The binder covers a surface of sporulation protein YabP, from Eubacteriales, made mostly of strands and their adjoining loops, where hydrophobic side chains lie among acidic ones. It is a 91-residue minibinder that meets this surface with helices 1 and 4.

Target sequence: MEDRIMKNHKISLFNRGSGSISGVREVISFDLNEIILDTEQGLLMIHGEDLHVTRLTVEKGEVEIEGVVDSFVYSDSGPGKGEKGGIMRRLFR

Starting binder: SLSLKERKRIAIEEFYSLVKEIISYARAGDVKKIEETVRKIFKLAFDFNGGKEVLGEKDFEESVEKVKAAKSVKEIYAIMVEQFMKVVGNQ

Structure prediction before any mutation:
């Protein structure tokens, strides 16, 4: 029995400049100032400067990044609906 | 005479724009546009590396075939990041 919700999601960050993100289900976008990933724990927004992806391992769901990281922000907290669905509608209208 | 950091930033920004185009063409099944856009990425890497080739025709053909077979956005990003970072990531 497989349980995709139980895959670990981890963020490792070294010196605000080298990062590794696991538990990635899909890439939403990669930009110099913003990386958006769909993760096992929700939508993750990474803001920073000169961000770039150095490695992406599709089957493992791992993303390695470099640049200067300003923040990691989850826009959807957990698997719930309701209010979170309302927020997403406003962002993606 | 832009600095290496500035040249890298510009190249990476254009790279992401081109990968988004590939994703769009892949969804549309537009093989000709996929090929043309992968070629633009290879030219971008070539120009970034001072007109010295690192990615050859075999790399191009393999990249196009992989993109044509890709089933997800993350697969397309993985294919193109692997090639582009061979050049830009080593500078």
């Amino acid at each position: 029995m497989e349980d995709r919700i139980m895959k670990n999601h981890k963020i490792s960050l070294f010196n605000r400049g080298s990062g590794s993100i696991s538990g990635v289900r899909e890439v939403i976008s990669f930009d110099l100032n913003e990386i958006i990933l769909d993760t096992e724990q929700g939508l993750l927004m990474i803001h920073g400067e000169d961000l770039h992806v150095t490695r992406l391992t599709v089957e493992k769901g791992e993303v390695e990044i470099e640049g200067v990281v300003d923040s990691f922000v989850y826009s959807d907290s957990g698997p719930g609906k309701g209010e979170k669905g309302g927020i997403m509608r406003r962002l993606f209208r | 005479s832009l600095s290496l950091k500035e040249r890298k930033r510009i190249a990476i920004e254009e790279f992401y724009s081109l990968v988004k185009e590939i994703i769009s063409y892949a969804r549309a099944g537009d093989v000709k546009k996929i090929e043309e856009t992968v070629r633009k990425i290879f030219k971008l890497a070539f120009d970034f590396n001072g007109g010295k080739e690192v990615l050859g025709e075999k790399d191009f053909e393999e990249s196009v075939e992989k993109v044509k077979a890709a089933k997800s956005v993350k697969e397309i990003y993985a294919i193109m990041v692997e090639q582009f970072m061979k050049v830009v990531g080593n500078q």

All structures and effects on binding here are computed predictions, plausible but unmeasured. Each trial mutates the reference, meaning the best binder so far.

## Trial 1: Position 74

Q: Does methionine in place of Lys74 enhance predicted affinity?

A: Yes, greatly, and this becomes the reference. This helix 4 residue loses a hydrogen bond to the target's Arg25 backbone but adds target Val24 and Leu56 to its contacts with Glu26, Val27 and Val58. A flexible, uncharged chain probably suits that largely hydrophobic patch in this design.

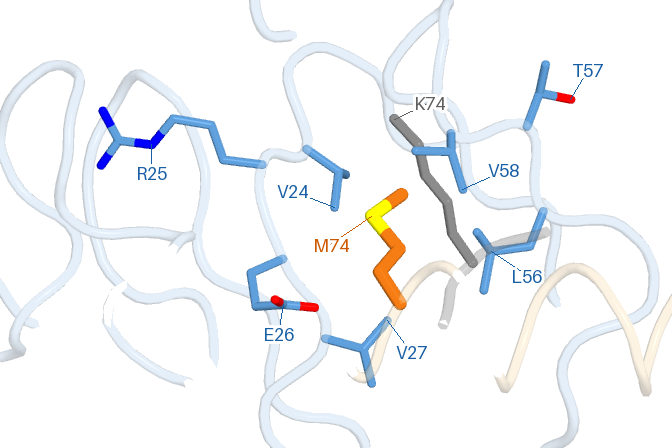
Methionine (orange) in place of Lys74 (gray), with target residues in blue, including Val24, Val27 and Leu56. Throughout, dashed lines are the polar contacts of just the one model drawn; the description keeps to bonds found in a majority of the models.

## Trial 2: Position 77

Q: If I put aspartate in place of Tyr77, does predicted binding go down?

A: Yes, it drops sharply. Tyrosine on helix 4 rests against the target's Val27 and Phe30, whereas aspartate cannot be placed reliably. A short, charged group is presumably a poor partner for these nonpolar residues.

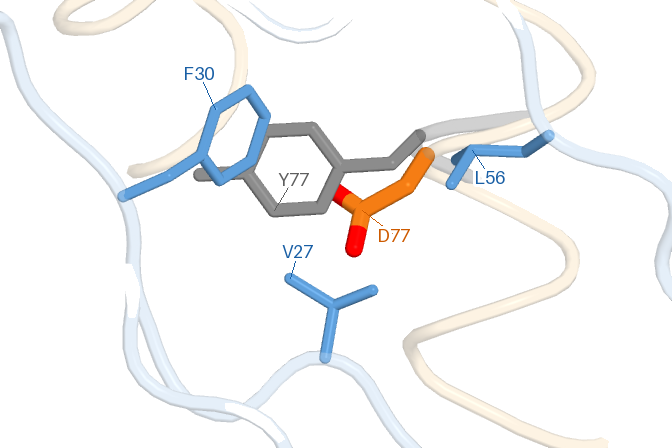
Aspartate in place of Tyr77, with target Val27, Phe30 and Leu56.

## Trial 3: Position 72

Q: Does aspartate in place of Ser72 help or hurt?

A: It hurts predicted binding badly. The loop serine grazes the target's Glu26, Arg89 and Leu91. Aspartate settles against Arg89, and binder Arg27 gains a hydrogen bond to the target's Met88 backbone, but binder Met74 loses its packing and backbone hydrogen bond with Glu26. Repulsion between the two acids may be responsible.

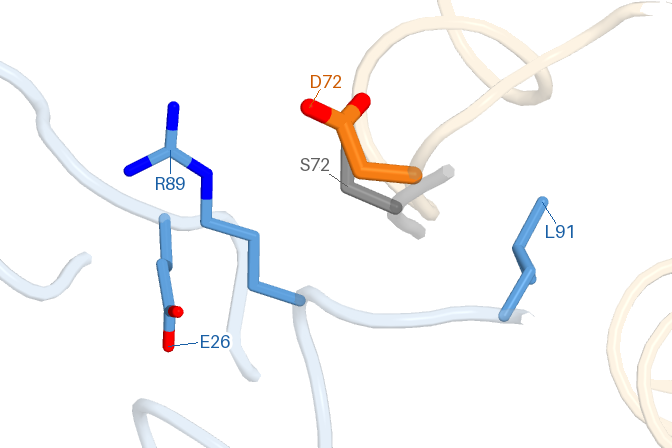
Aspartate in place of Ser72, with target Glu26, Arg89 and Leu91.

## Trial 4: Position 13

Q: Does phenylalanine in place of Glu13 enhance modelled affinity?

A: No, it is comparable. Either side chain reaches from helix 1 to the target's Leu32, and the ring finds no additional partner.

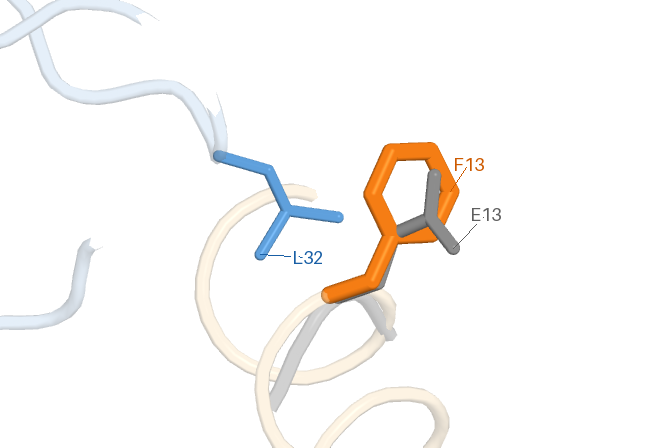
Phenylalanine in place of Glu13, with target Leu32.

## Trial 5: Position 75

Q: If I introduce aspartate in place of Glu75, does computed binding fall?

A: Yes, it falls. Glutamate on helix 4 lies against the target's Val58, which aspartate hardly reaches. The charge is unchanged, so the shorter chain is the likely cause.

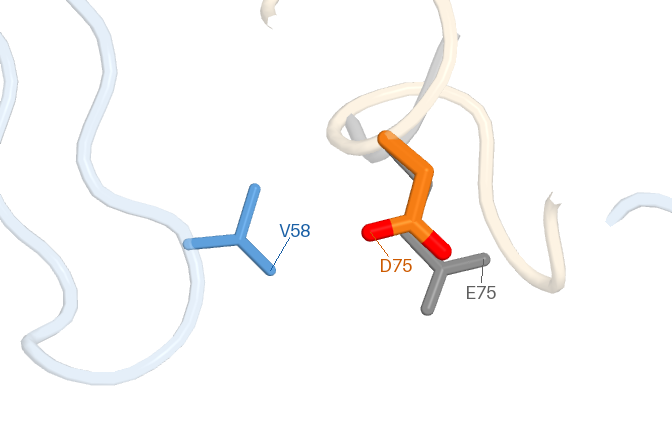
Aspartate in place of Glu75, with target Val58.

## Trial 6: Position 81

Q: Does leucine in place of Val81 help or hurt?

A: It hurts predicted binding. Leucine keeps this helix 4 position's contacts with the target's Val53 and Thr54 and adds Arg55. The contacts alone do not explain the loss, though the extra bulk may fit poorly against the strand.

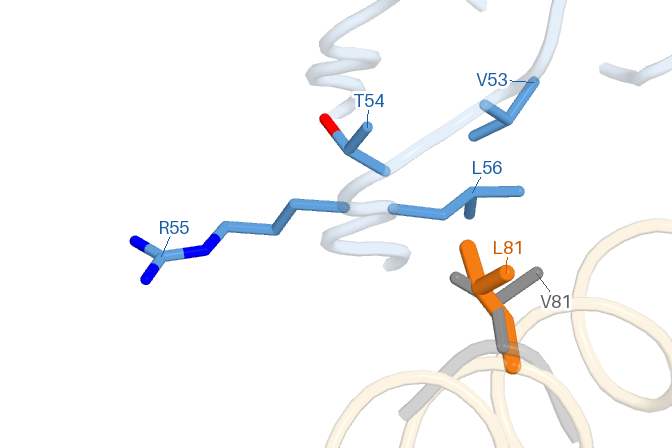
Leucine in place of Val81, with target Val53, Thr54, Arg55 and Leu56.

## Trial 7: Positions 20 and 85

Q: Do aspartate in place of Lys20 and leucine in place of Met85 together enhance predicted affinity?

A: No, it is diminished. On helix 1, position 20 loses its salt bridge to the target's Asp31 and now carries a like charge. On helix 4, leucine touches target Thr54 as methionine does. Binder Met74 also trades target Leu56 for Gly61, and binder Val81 loses Thr54. The broken salt bridge is a plausible cause, but neither mutation is tested alone.

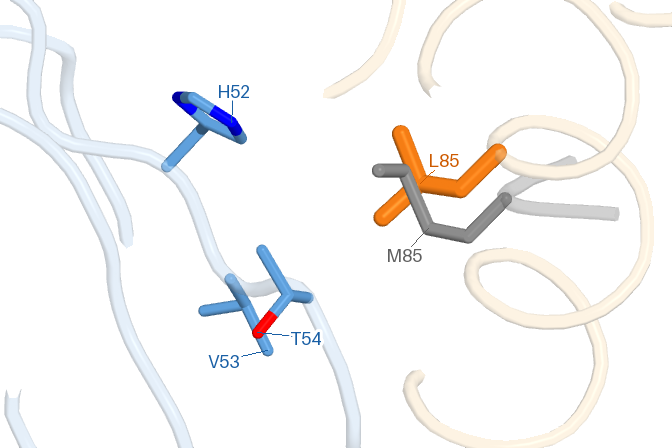
Leucine in place of Met85, with target His52, Val53 and Thr54.

## Trial 8: Position 5

Q: With isoleucine in place of Lys5, does expected binding go down?

A: No, it holds steady. This helix 1 lysine only brushes the target's Asp50, and isoleucine makes no lasting contact, so little seems to be at stake.

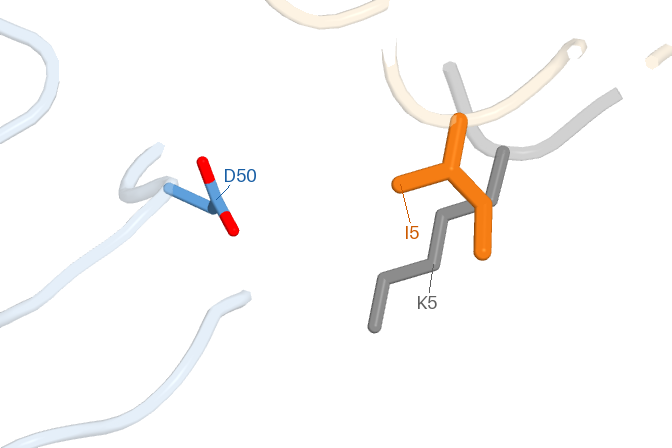
Isoleucine in place of Lys5, with target Asp50.

## Trial 9: Position 13

Q: Does arginine in place of Glu13 help or hurt?

A: It helps predicted binding and joins Met74 in the reference. Arginine keeps the contact with target Leu32, while binder Ile12 now also touches Leu32 and binder Met74 reaches target Gly61. Replacing an acid near the target's Asp31 may be useful, although phenylalanine's result suggests that removing the charge is not enough.

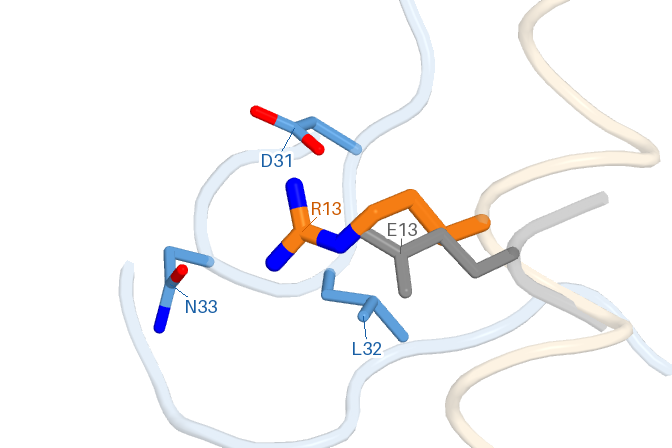
Arginine in place of Glu13, with target Asp31, Leu32 and Asn33.

## Trial 10: Position 27

Q: Does tyrosine in place of Arg27 enhance computed affinity?

A: No, it is comparable. Both helix 1 side chains lean on the target's Leu91, and binder Ile76 loses its own contact with that leucine at no evident cost.

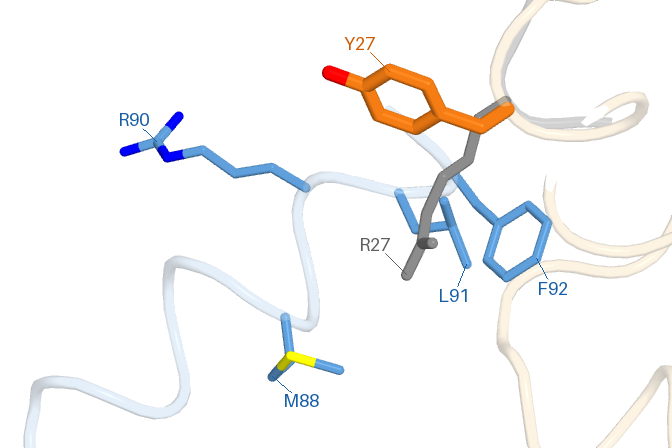
Tyrosine in place of Arg27, with target Met88, Arg90, Leu91 and Phe92.

## Trial 11: Position 72

Q: If I put threonine in place of Ser72, does predicted binding drop?

A: No, it stays about level. Threonine skims the target's Glu26, Arg89 and Leu91 as serine does, along with Arg90. This loop position appears to accept small, neutral side chains.

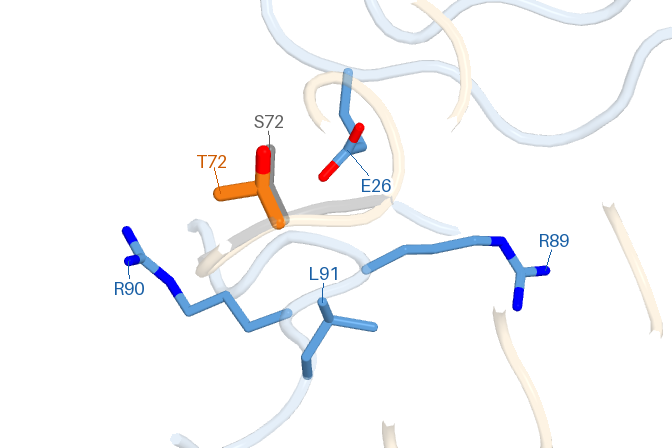
Threonine in place of Ser72, with target Glu26, Arg89, Arg90 and Leu91.

## Trial 12: Position 13

Q: Does asparagine in place of Arg13 help or hurt?

A: Neither, by prediction, so arginine stays. Asparagine preserves the contact with target Leu32. A positive charge therefore seems unnecessary, and a preference for polar, nonacidic residues would fit everything tried here.

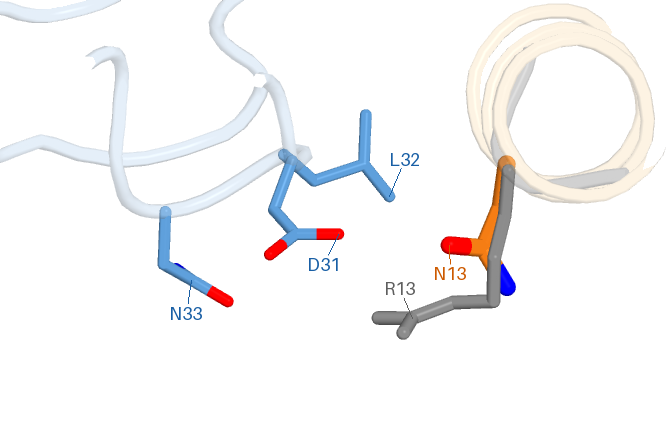
Asparagine in place of Arg13, with target Asp31, Leu32 and Asn33.

## Trial 13: Positions 12 and 77

Q: Do tyrosine in place of Ile12 and leucine in place of Tyr77 together enhance predicted affinity?

A: Yes, greatly, and both enter the reference. On helix 1, Tyr12 gives up target Leu32, keeps His52 and hydrogen-bonds to the Val53 backbone, which isoleucine's side chain cannot do. On helix 4, Leu77 retains target Val27 and Phe30 and adds Val53 and Leu56.

Nearby, binder Arg9 shifts from target Leu32 to Asp50. Binder Tyr16 exchanges target His52 for Leu32 and gains a hydrogen bond to the Leu51 backbone. New hydrogen bonds and broader hydrophobic packing may both contribute, but the two mutations' effects cannot be separated.

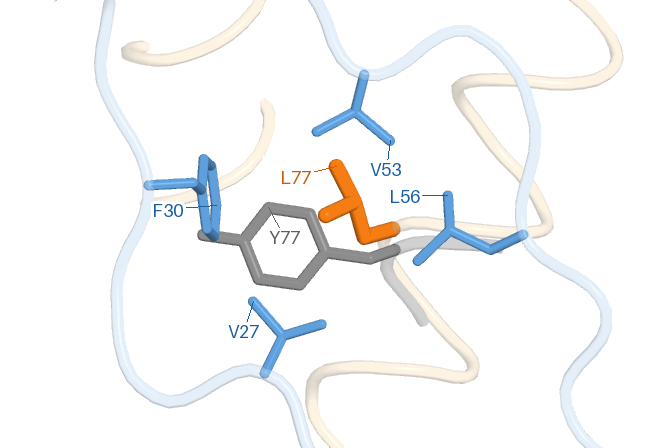
Leucine in place of Tyr77, with target Val27, Phe30, Val53 and Leu56.

## Trial 14: Position 81

Q: With serine in place of Val81, does modelled binding go down?

A: No, it holds steady. Valine's packing against the target's Val53, Thr54 and Leu56 fades to a light touch. Given leucine's result in an earlier reference, this position may tolerate shrinking better than growing.

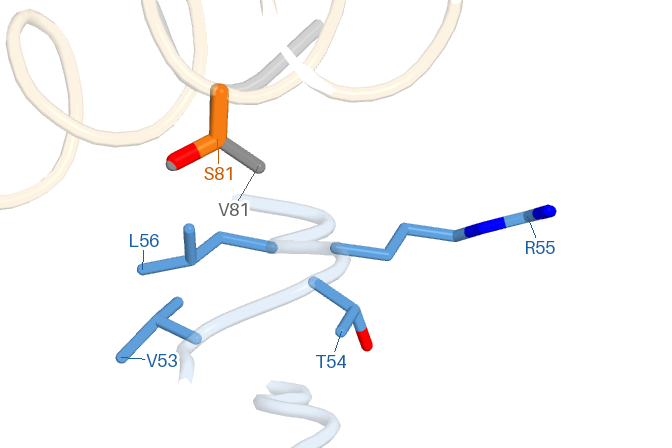
Serine in place of Val81, with target Val53, Thr54, Arg55 and Leu56.

## Trial 15: Position 73

Q: Does serine in place of Val73 help or hurt?

A: Neither, as predicted binding is similar. Valine on helix 4 sits against the target's Val27, while serine only grazes Val27 and Glu26. That hydrophobic contact appears dispensable.

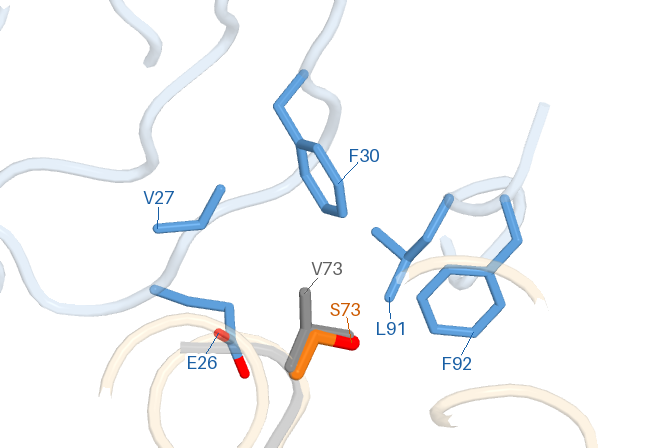
Serine in place of Val73, with target residues including Glu26, Val27 and Phe30.

## Trial 16: Position 74

Q: Does lysine in place of Met74 enhance predicted affinity?

A: No, it is comparable, and methionine stays. Lysine loses target Val24, Val27 and Gly61, keeps Glu26, Leu56 and Val58, and recovers the hydrogen bond to the Arg25 backbone. Binder Val81 loses target Leu56. Methionine's large earlier advantage thus seems to depend on its surroundings. Perhaps binder Leu77 now supplies enough hydrophobic packing, though no trial isolates this.

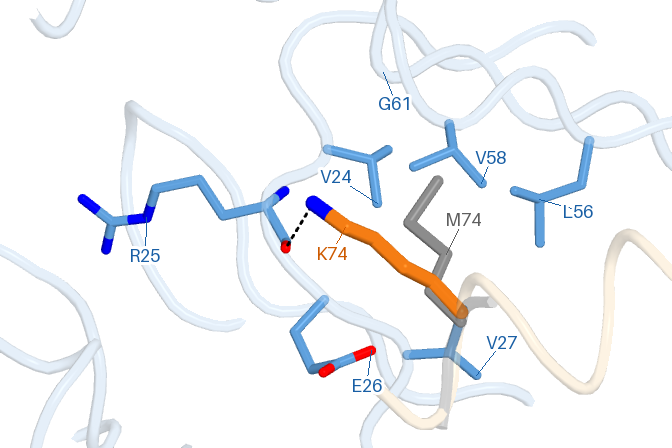
Lysine in place of Met74, with target residues including Arg25, Glu26, Leu56 and Val58.

## The resulting binder

The best design comes from trial 13 and is predicted to bind far better than the start. It carries tyrosine in place of Ile12, arginine in place of Glu13, methionine in place of Lys74 and leucine in place of Tyr77.

Final binder: SLSLKERKRIAYREFYSLVKEIISYARAGDVKKIEETVRKIFKLAFDFNGGKEVLGEKDFEESVEKVKAAKSVMEILAIMVEQFMKVVGNQ

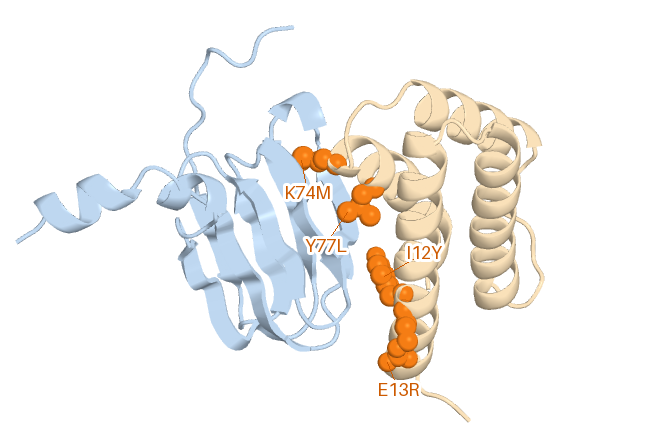
The final complex, with the target pale blue, the binder pale orange and side chains changed from the start as orange spheres.

## What this target wants

On helix 4, the predictions favor hydrophobic cover for the target's Val27, Phe30, Val53 and Leu56. Binder Leu77 and Met74 provide it, although lysine serves about as well at 74 in the final design. Binder position 75 benefits from glutamate's reach to target Val58, while 73 and 81 each tolerate serine.

On helix 1, the favored design has Tyr12 (tested only alongside Leu77) and Tyr16 hydrogen-bonding to the target's backbone, a polar, nonacidic residue at 13 beside target Leu32, and Lys20 against target Phe30.

The predictions argue against aspartate at binder positions 72, 75 and 77, leucine at 81, and the pairing of aspartate at 20 with leucine at 85. They favor keeping position 72 small and neutral.